# Mutations in a minibinder against a bacterial HIT domain-containing protein

Target, a bacterial HIT domain-containing protein: MDVVTIFEKIIKKEIPAEIVFENHNVLAFKDISPQASTHVLFIHKEKSTNINEMIEKNPTQISDIFKAIKEFTELEGIDQHGFRVVTNCGARAGQSVFYTHFHLLSGESFGNFGRA

Starting minibinder: MELKDMTYTEFRLWFYANEATGLGYEEVFTDEEFEEWVDKAEKLSADESQELMEEFLEEKYKEIQQ

All structures and binding outcomes here are predictions, with no experimental measurements behind them.

1. The first candidate had threonine in place of the binder's Ala17, which lay against target Asp31 and hydrogen-bonded through its backbone to target His39. The predicted verdict was unchanged binding. Thr17 kept both contacts and reached target Leu41, but small losses elsewhere may have offset this. The starting design was retained.

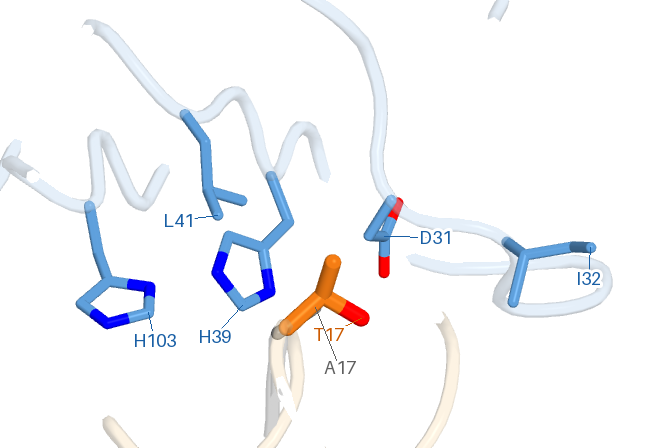
Threonine in place of Ala17 near target Asp31, His39 and Leu41, with the old side chain gray, the new one orange and target residues blue. In every panel, a dashed line is a polar contact in that particular model; some don't hold up in repeat predictions, and the text doesn't count them.

2. Lysine was put in place of the binder's Arg12, which rested on target Ile6. No effect on affinity was expected. Lysine made the same contact, suggesting that either long side chain could cover Ile6. The mutation was not kept.

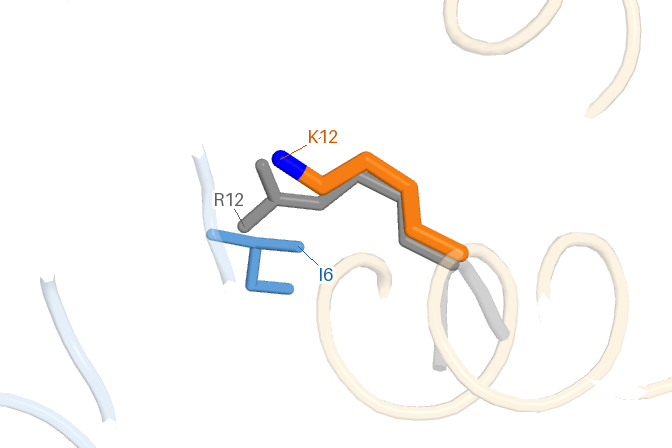
Lysine in place of Arg12, with target Ile6.

3. Asparagine was put in place of the binder's Gln50, which touched target Val3, Thr5, Val97 and Phe98 and hydrogen-bonded to the backbone of Ser96 and Phe98. This rendered the binder more potent in the prediction. Asn50 kept only the packing and backbone bond with Phe98. Elsewhere, binder Tyr16 reached target Phe7, and binder Asp47 no longer sat near the like-charged target Asp2. The shorter amide may have let the helices settle more comfortably. This became the best design so far.

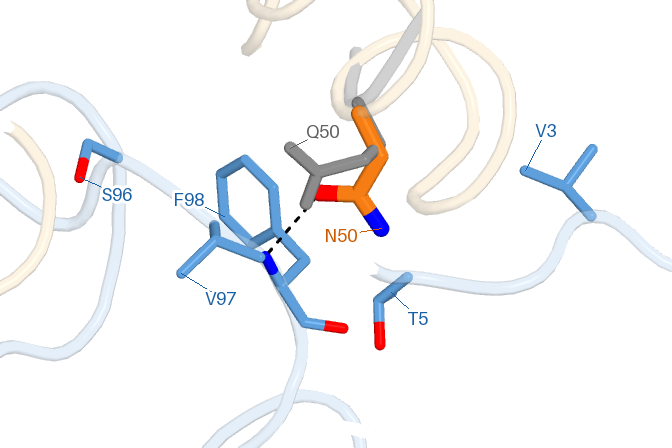
Asparagine in place of Gln50, with target Val3, Thr5, Ser96, Val97 and Phe98.

4. This candidate combined threonine in place of Ala17, beside target Asp31, His39 and His103, with lysine in place of Leu23, which had no steady target contact. It was predicted to be a better binder than the best design so far. Thr17 hydrogen-bonded to target Asp31 and touched Leu41, while Lys23 remained out of contact. The new bond may have helped, but threonine alone had been neutral in the starting design, so neither mutation could be credited separately. Both were carried forward.

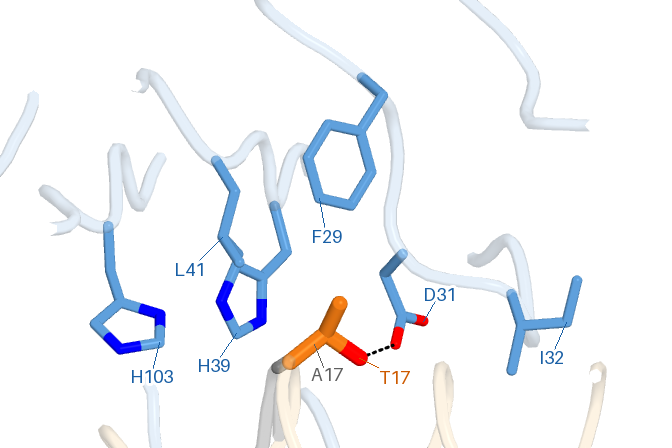
Threonine in place of Ala17, with target Asp31, His39, Leu41 and His103.

5. Alanine was put in place of the binder's Glu51, which leaned on target Val3. The modelled complex held together about as tightly as that of the best design so far. Ala51 made no steady target contact, so the Val3 contact appeared dispensable. The mutation was not adopted.

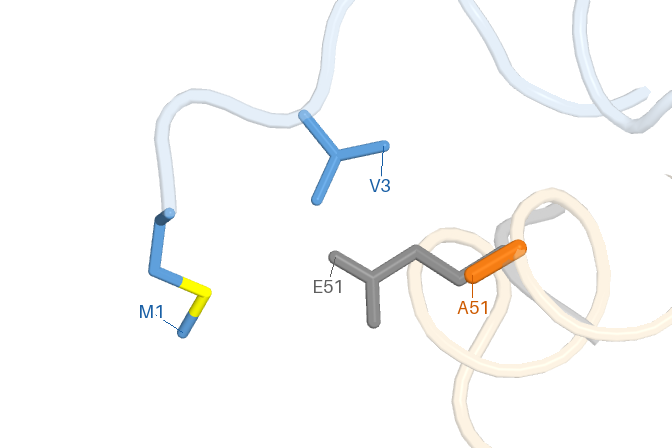
Alanine in place of Glu51, with target Met1 and Val3.

6. Glutamine was put in place of the binder's Glu10, which lay against target Ile32. Predicted recognition of the target was intact. Gln10 packed on the same residue, suggesting that the charge mattered little there. Glu10 was retained.

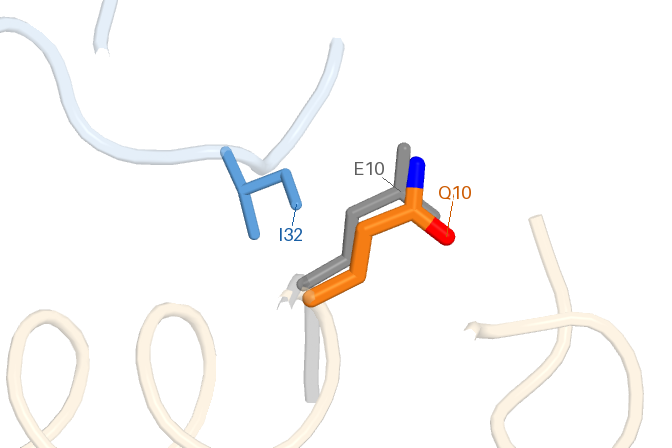
Glutamine in place of Glu10, with target Ile32.

7. Leucine was put in place of Glu19, and aspartate in place of Glu51, the neighbor of target Val3. Glu19, in a binder loop, hydrogen-bonded to target Asn88, Ser96, His101 and His103. The predicted verdict was greatly reduced binding. Leu19 merely touched Ser96, and Asp51 lost Val3. Since alanine at 51 had been tolerated, the likelier cause was a hydrocarbon side chain unable to satisfy the polar pocket around position 19. Neither mutation was kept.

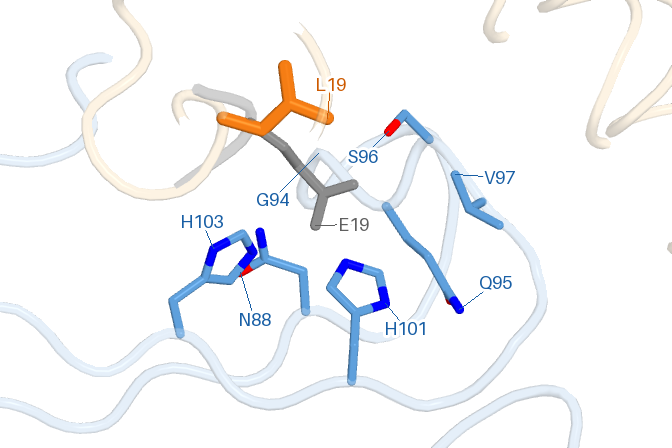
Leucine in place of Glu19, with target Asn88, Ser96, His101 and His103.

8. This candidate had histidine in place of Glu19, in that same pocket, and methionine in place of Tyr25, which covered target Gly94 and Ser96 and bonded to the Gly94 backbone. The computed effect on affinity was strongly detrimental. His19 only grazed target His39 and His103, and Met25 kept just the Ser96 contact. Histidine apparently could not reproduce the carboxylate's hydrogen bonds, although either mutation could have contributed. Both were dropped.

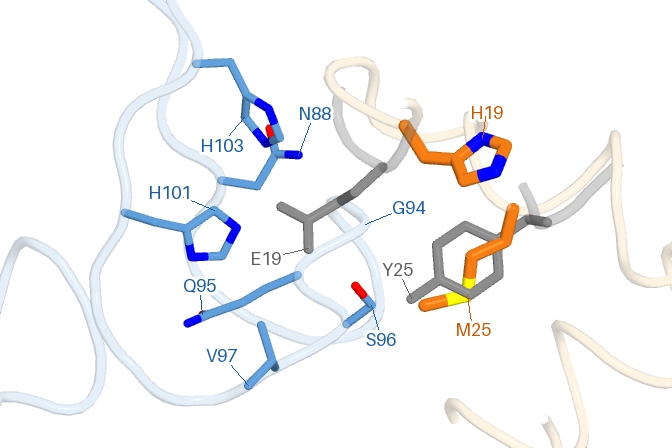
Histidine in place of Glu19 and methionine in place of Tyr25, with target Asn88, Gly94, Ser96, His101 and His103.

9. Phenylalanine was put in place of Leu13 and histidine in place of Trp14, binder residues that rested on target Ile6 and Ile32, respectively. The pair rendered the binder far less potent in the prediction. Phe13 spread across target Ile6, Ile10, Phe29, Lys30 and Ile32, while His14 shifted to Ser33. Binder Tyr16 lost target Phe7, and binder Tyr25 lost Gly94. Crowding at 13 or loss of the large ring at 14 may have disturbed the fit, despite the added contacts. The pair was discarded.

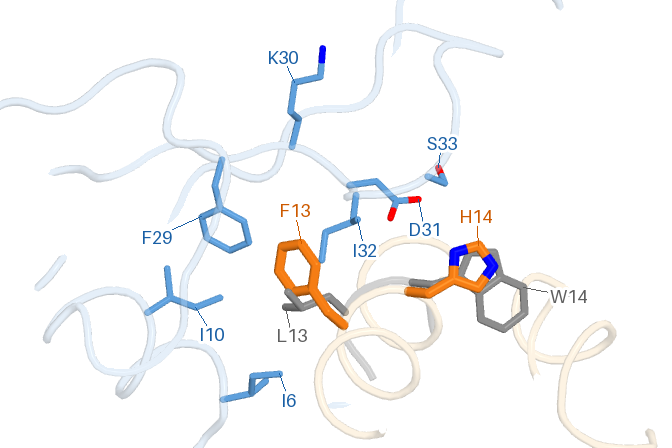
Phenylalanine in place of Leu13 and histidine in place of Trp14, with target Ile6, Ile10, Phe29, Ile32 and Ser33.

10. Tryptophan was put in place of the binder's Tyr25, which lay over target Gly94 and Ser96. The candidate was predicted to be on par with the best design so far. Trp25 preserved the packing and the bond to the Gly94 backbone, suggesting that either ring with a hydrogen-bond donor suited this loop. Tyr25 was retained.

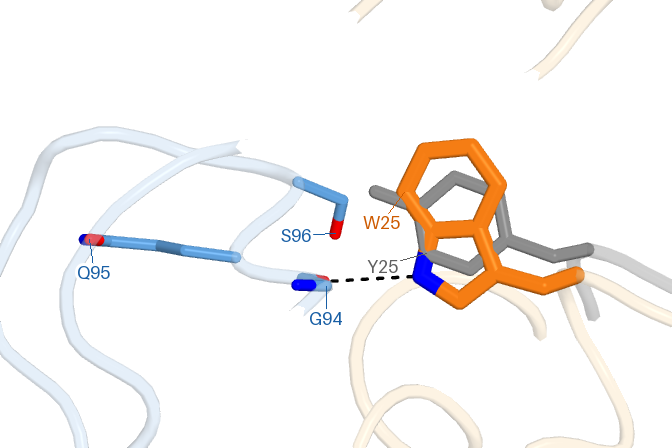
Tryptophan in place of Tyr25, with target Gly94, Gln95 and Ser96.

11. This candidate had aspartate in place of Glu19, in the polar pocket, and alanine in place of Glu51, beside target Val3. The modelled complex was tighter than that of the best design so far. Asp19 kept the hydrogen bonds to target Ser96, His101 and His103, and the binder backbone at 19 and 20 bonded to target Asn88. Ala51 made no steady contact and had been neutral alone, which pointed to aspartate. Its shorter reach may have drawn the loop closer. Both mutations were carried forward.

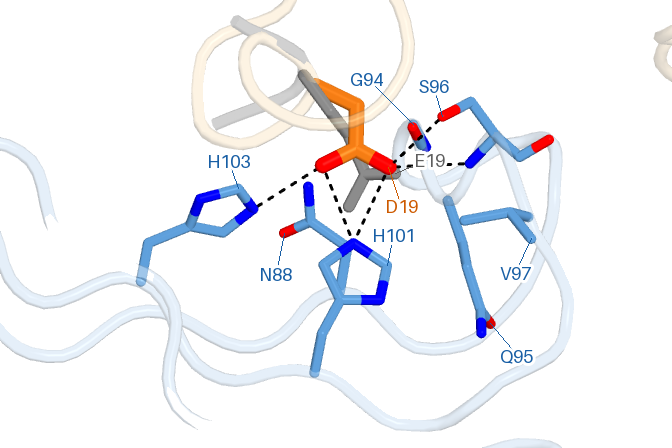
Aspartate in place of Glu19, with target Asn88, Ser96, His101 and His103.

12. Glutamine was put in place of the binder's Asp19, which bonded to target Asn88, Ser96, His101 and His103. Predicted recognition of the target was much poorer. Gln19 kept only the backbone bond to Asn88. Because glutamate, of similar length, had engaged the pocket, the missing carboxylate was a likelier cause than size. Asp19 was retained.

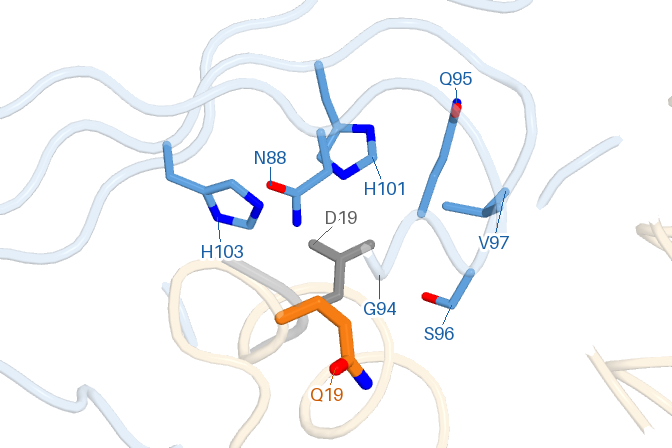
Glutamine in place of Asp19, with target Asn88, Ser96, His101 and His103.

13. Aspartate was put in place of the binder's Asn18, which hydrogen-bonded to target Asp31. The predicted verdict was reduced binding. Asp18 lost that bond and only brushed target His39, and binder Ala20 lost its backbone bond to target Asn88. Exchanging a hydrogen-bond donor for a negative charge probably set up repulsion with Asp31. The mutation was dropped.

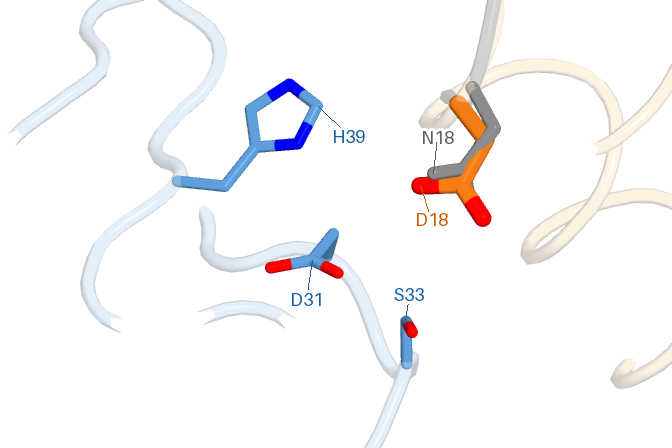
Aspartate in place of Asn18, with target Asp31, Ser33 and His39.

14. Arginine was put in place of the binder's Asn50, which packed against target Phe98 and bonded to its backbone. The computed effect on affinity was strongly detrimental. No reliable binding arrangement emerged, so contacts could not explain the result. Poor tolerance of long side chains would fit the earlier advantage of asparagine over glutamine. Asn50 was retained.

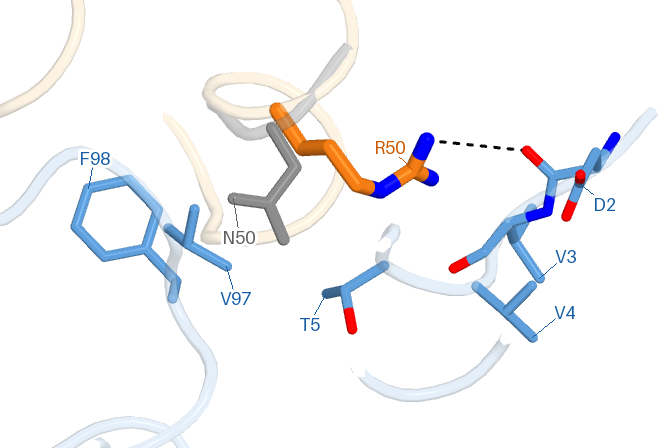
Arginine in place of Asn50, with target Val3, Thr5, Val97 and Phe98.

15. This candidate had phenylalanine in place of Trp14, which touched target Ile32, and methionine in place of Tyr25, which covered target Gly94 and Ser96 and now bonded to the Gln95 backbone. The pair rendered the binder less potent in the prediction. Phe14 moved to target Ser33, while Met25 lost the hydrogen bond and scarcely reached the loop. Either smaller side chain could have accounted for the decline. Neither was kept.

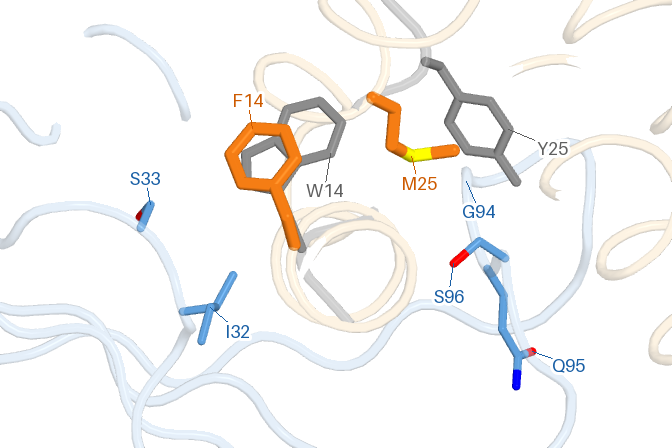
Phenylalanine in place of Trp14 and methionine in place of Tyr25, with target Ile32, Ser33, Gly94, Gln95 and Ser96.

16. Tyrosine was put in place of Glu10 and arginine in place of Phe15, binder residues that touched target Ile32 and Ser96, respectively. The candidate was predicted to be a far poorer binder than the best design so far. Its placement on the target was too uncertain to reveal a cause or separate the mutations. Both were discarded.

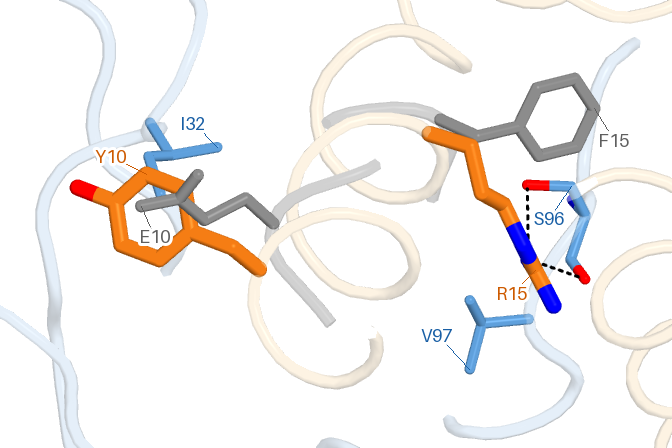
Tyrosine in place of Glu10 and arginine in place of Phe15, with target Ile32, Ser96 and Val97.

17. This candidate had leucine in place of Asp19, in the polar pocket, and glutamate in place of Val38, which lay against target Ala91 and Arg92. The modelled complex was far weaker than that of the best design so far, and no dependable set of contacts was obtained. Loss of the carboxylate at 19 was consistent with earlier declines, but the share due to Glu38 was unknown. Neither mutation was kept.

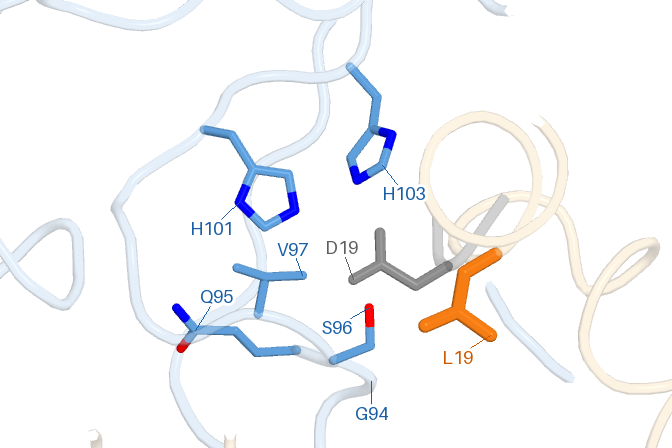
Leucine in place of Asp19, with target Ser96, His101 and His103.

The best design overall was candidate 11, with a confidently modelled interface and predicted binding far better than at the start. It carried threonine in place of Ala17, aspartate in place of Glu19, lysine in place of Leu23, asparagine in place of Gln50 and alanine in place of Glu51.

Final minibinder: MELKDMTYTEFRLWFYTNDATGKGYEEVFTDEEFEEWVDKAEKLSADESNALMEEFLEEKYKEIQQ

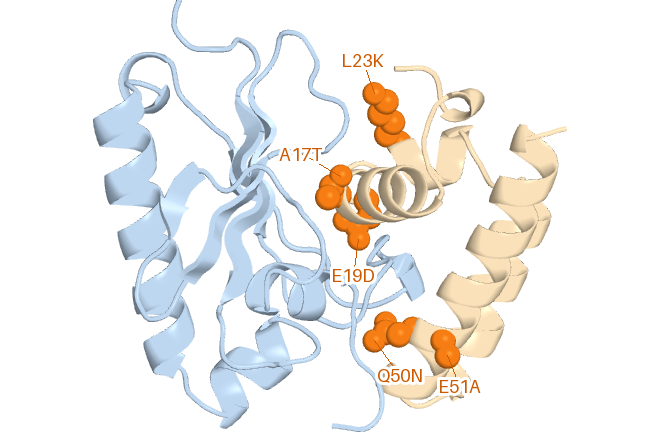
The final complex, with the target pale blue, the binder pale orange and side chains that differ from the start as orange spheres.

The predictions most clearly favored a carboxylate at binder position 19, preferably aspartate, facing target Ser96, His101 and His103. Beside it, they favored neutral hydrogen-bond donors toward target Asp31: Asn18 and, less certainly, Thr17. At 50 they favored a short amide against the target Phe98 backbone, and at 25 tyrosine or tryptophan over target Gly94 and Ser96.

The favored design also covered the target's Ile6, Phe7, Ile10 and Ile32 with Leu13, Trp14 and Tyr16, and its Ala91 and Phe98 with Trp37, while Glu35 and Asp39 paired with target Arg92. None of these binder residues was varied alone. Positions 10 and 12 tolerated conservative mutations, and 51 tolerated alanine.

The predictions argued against losing the acid at 19, adding one at 18 or placing arginine at 50. Smaller side chains at 14, methionine at 25, phenylalanine at 13, tyrosine at 10, arginine at 15 and glutamate at 38 were also disfavored, though only as members of pairs.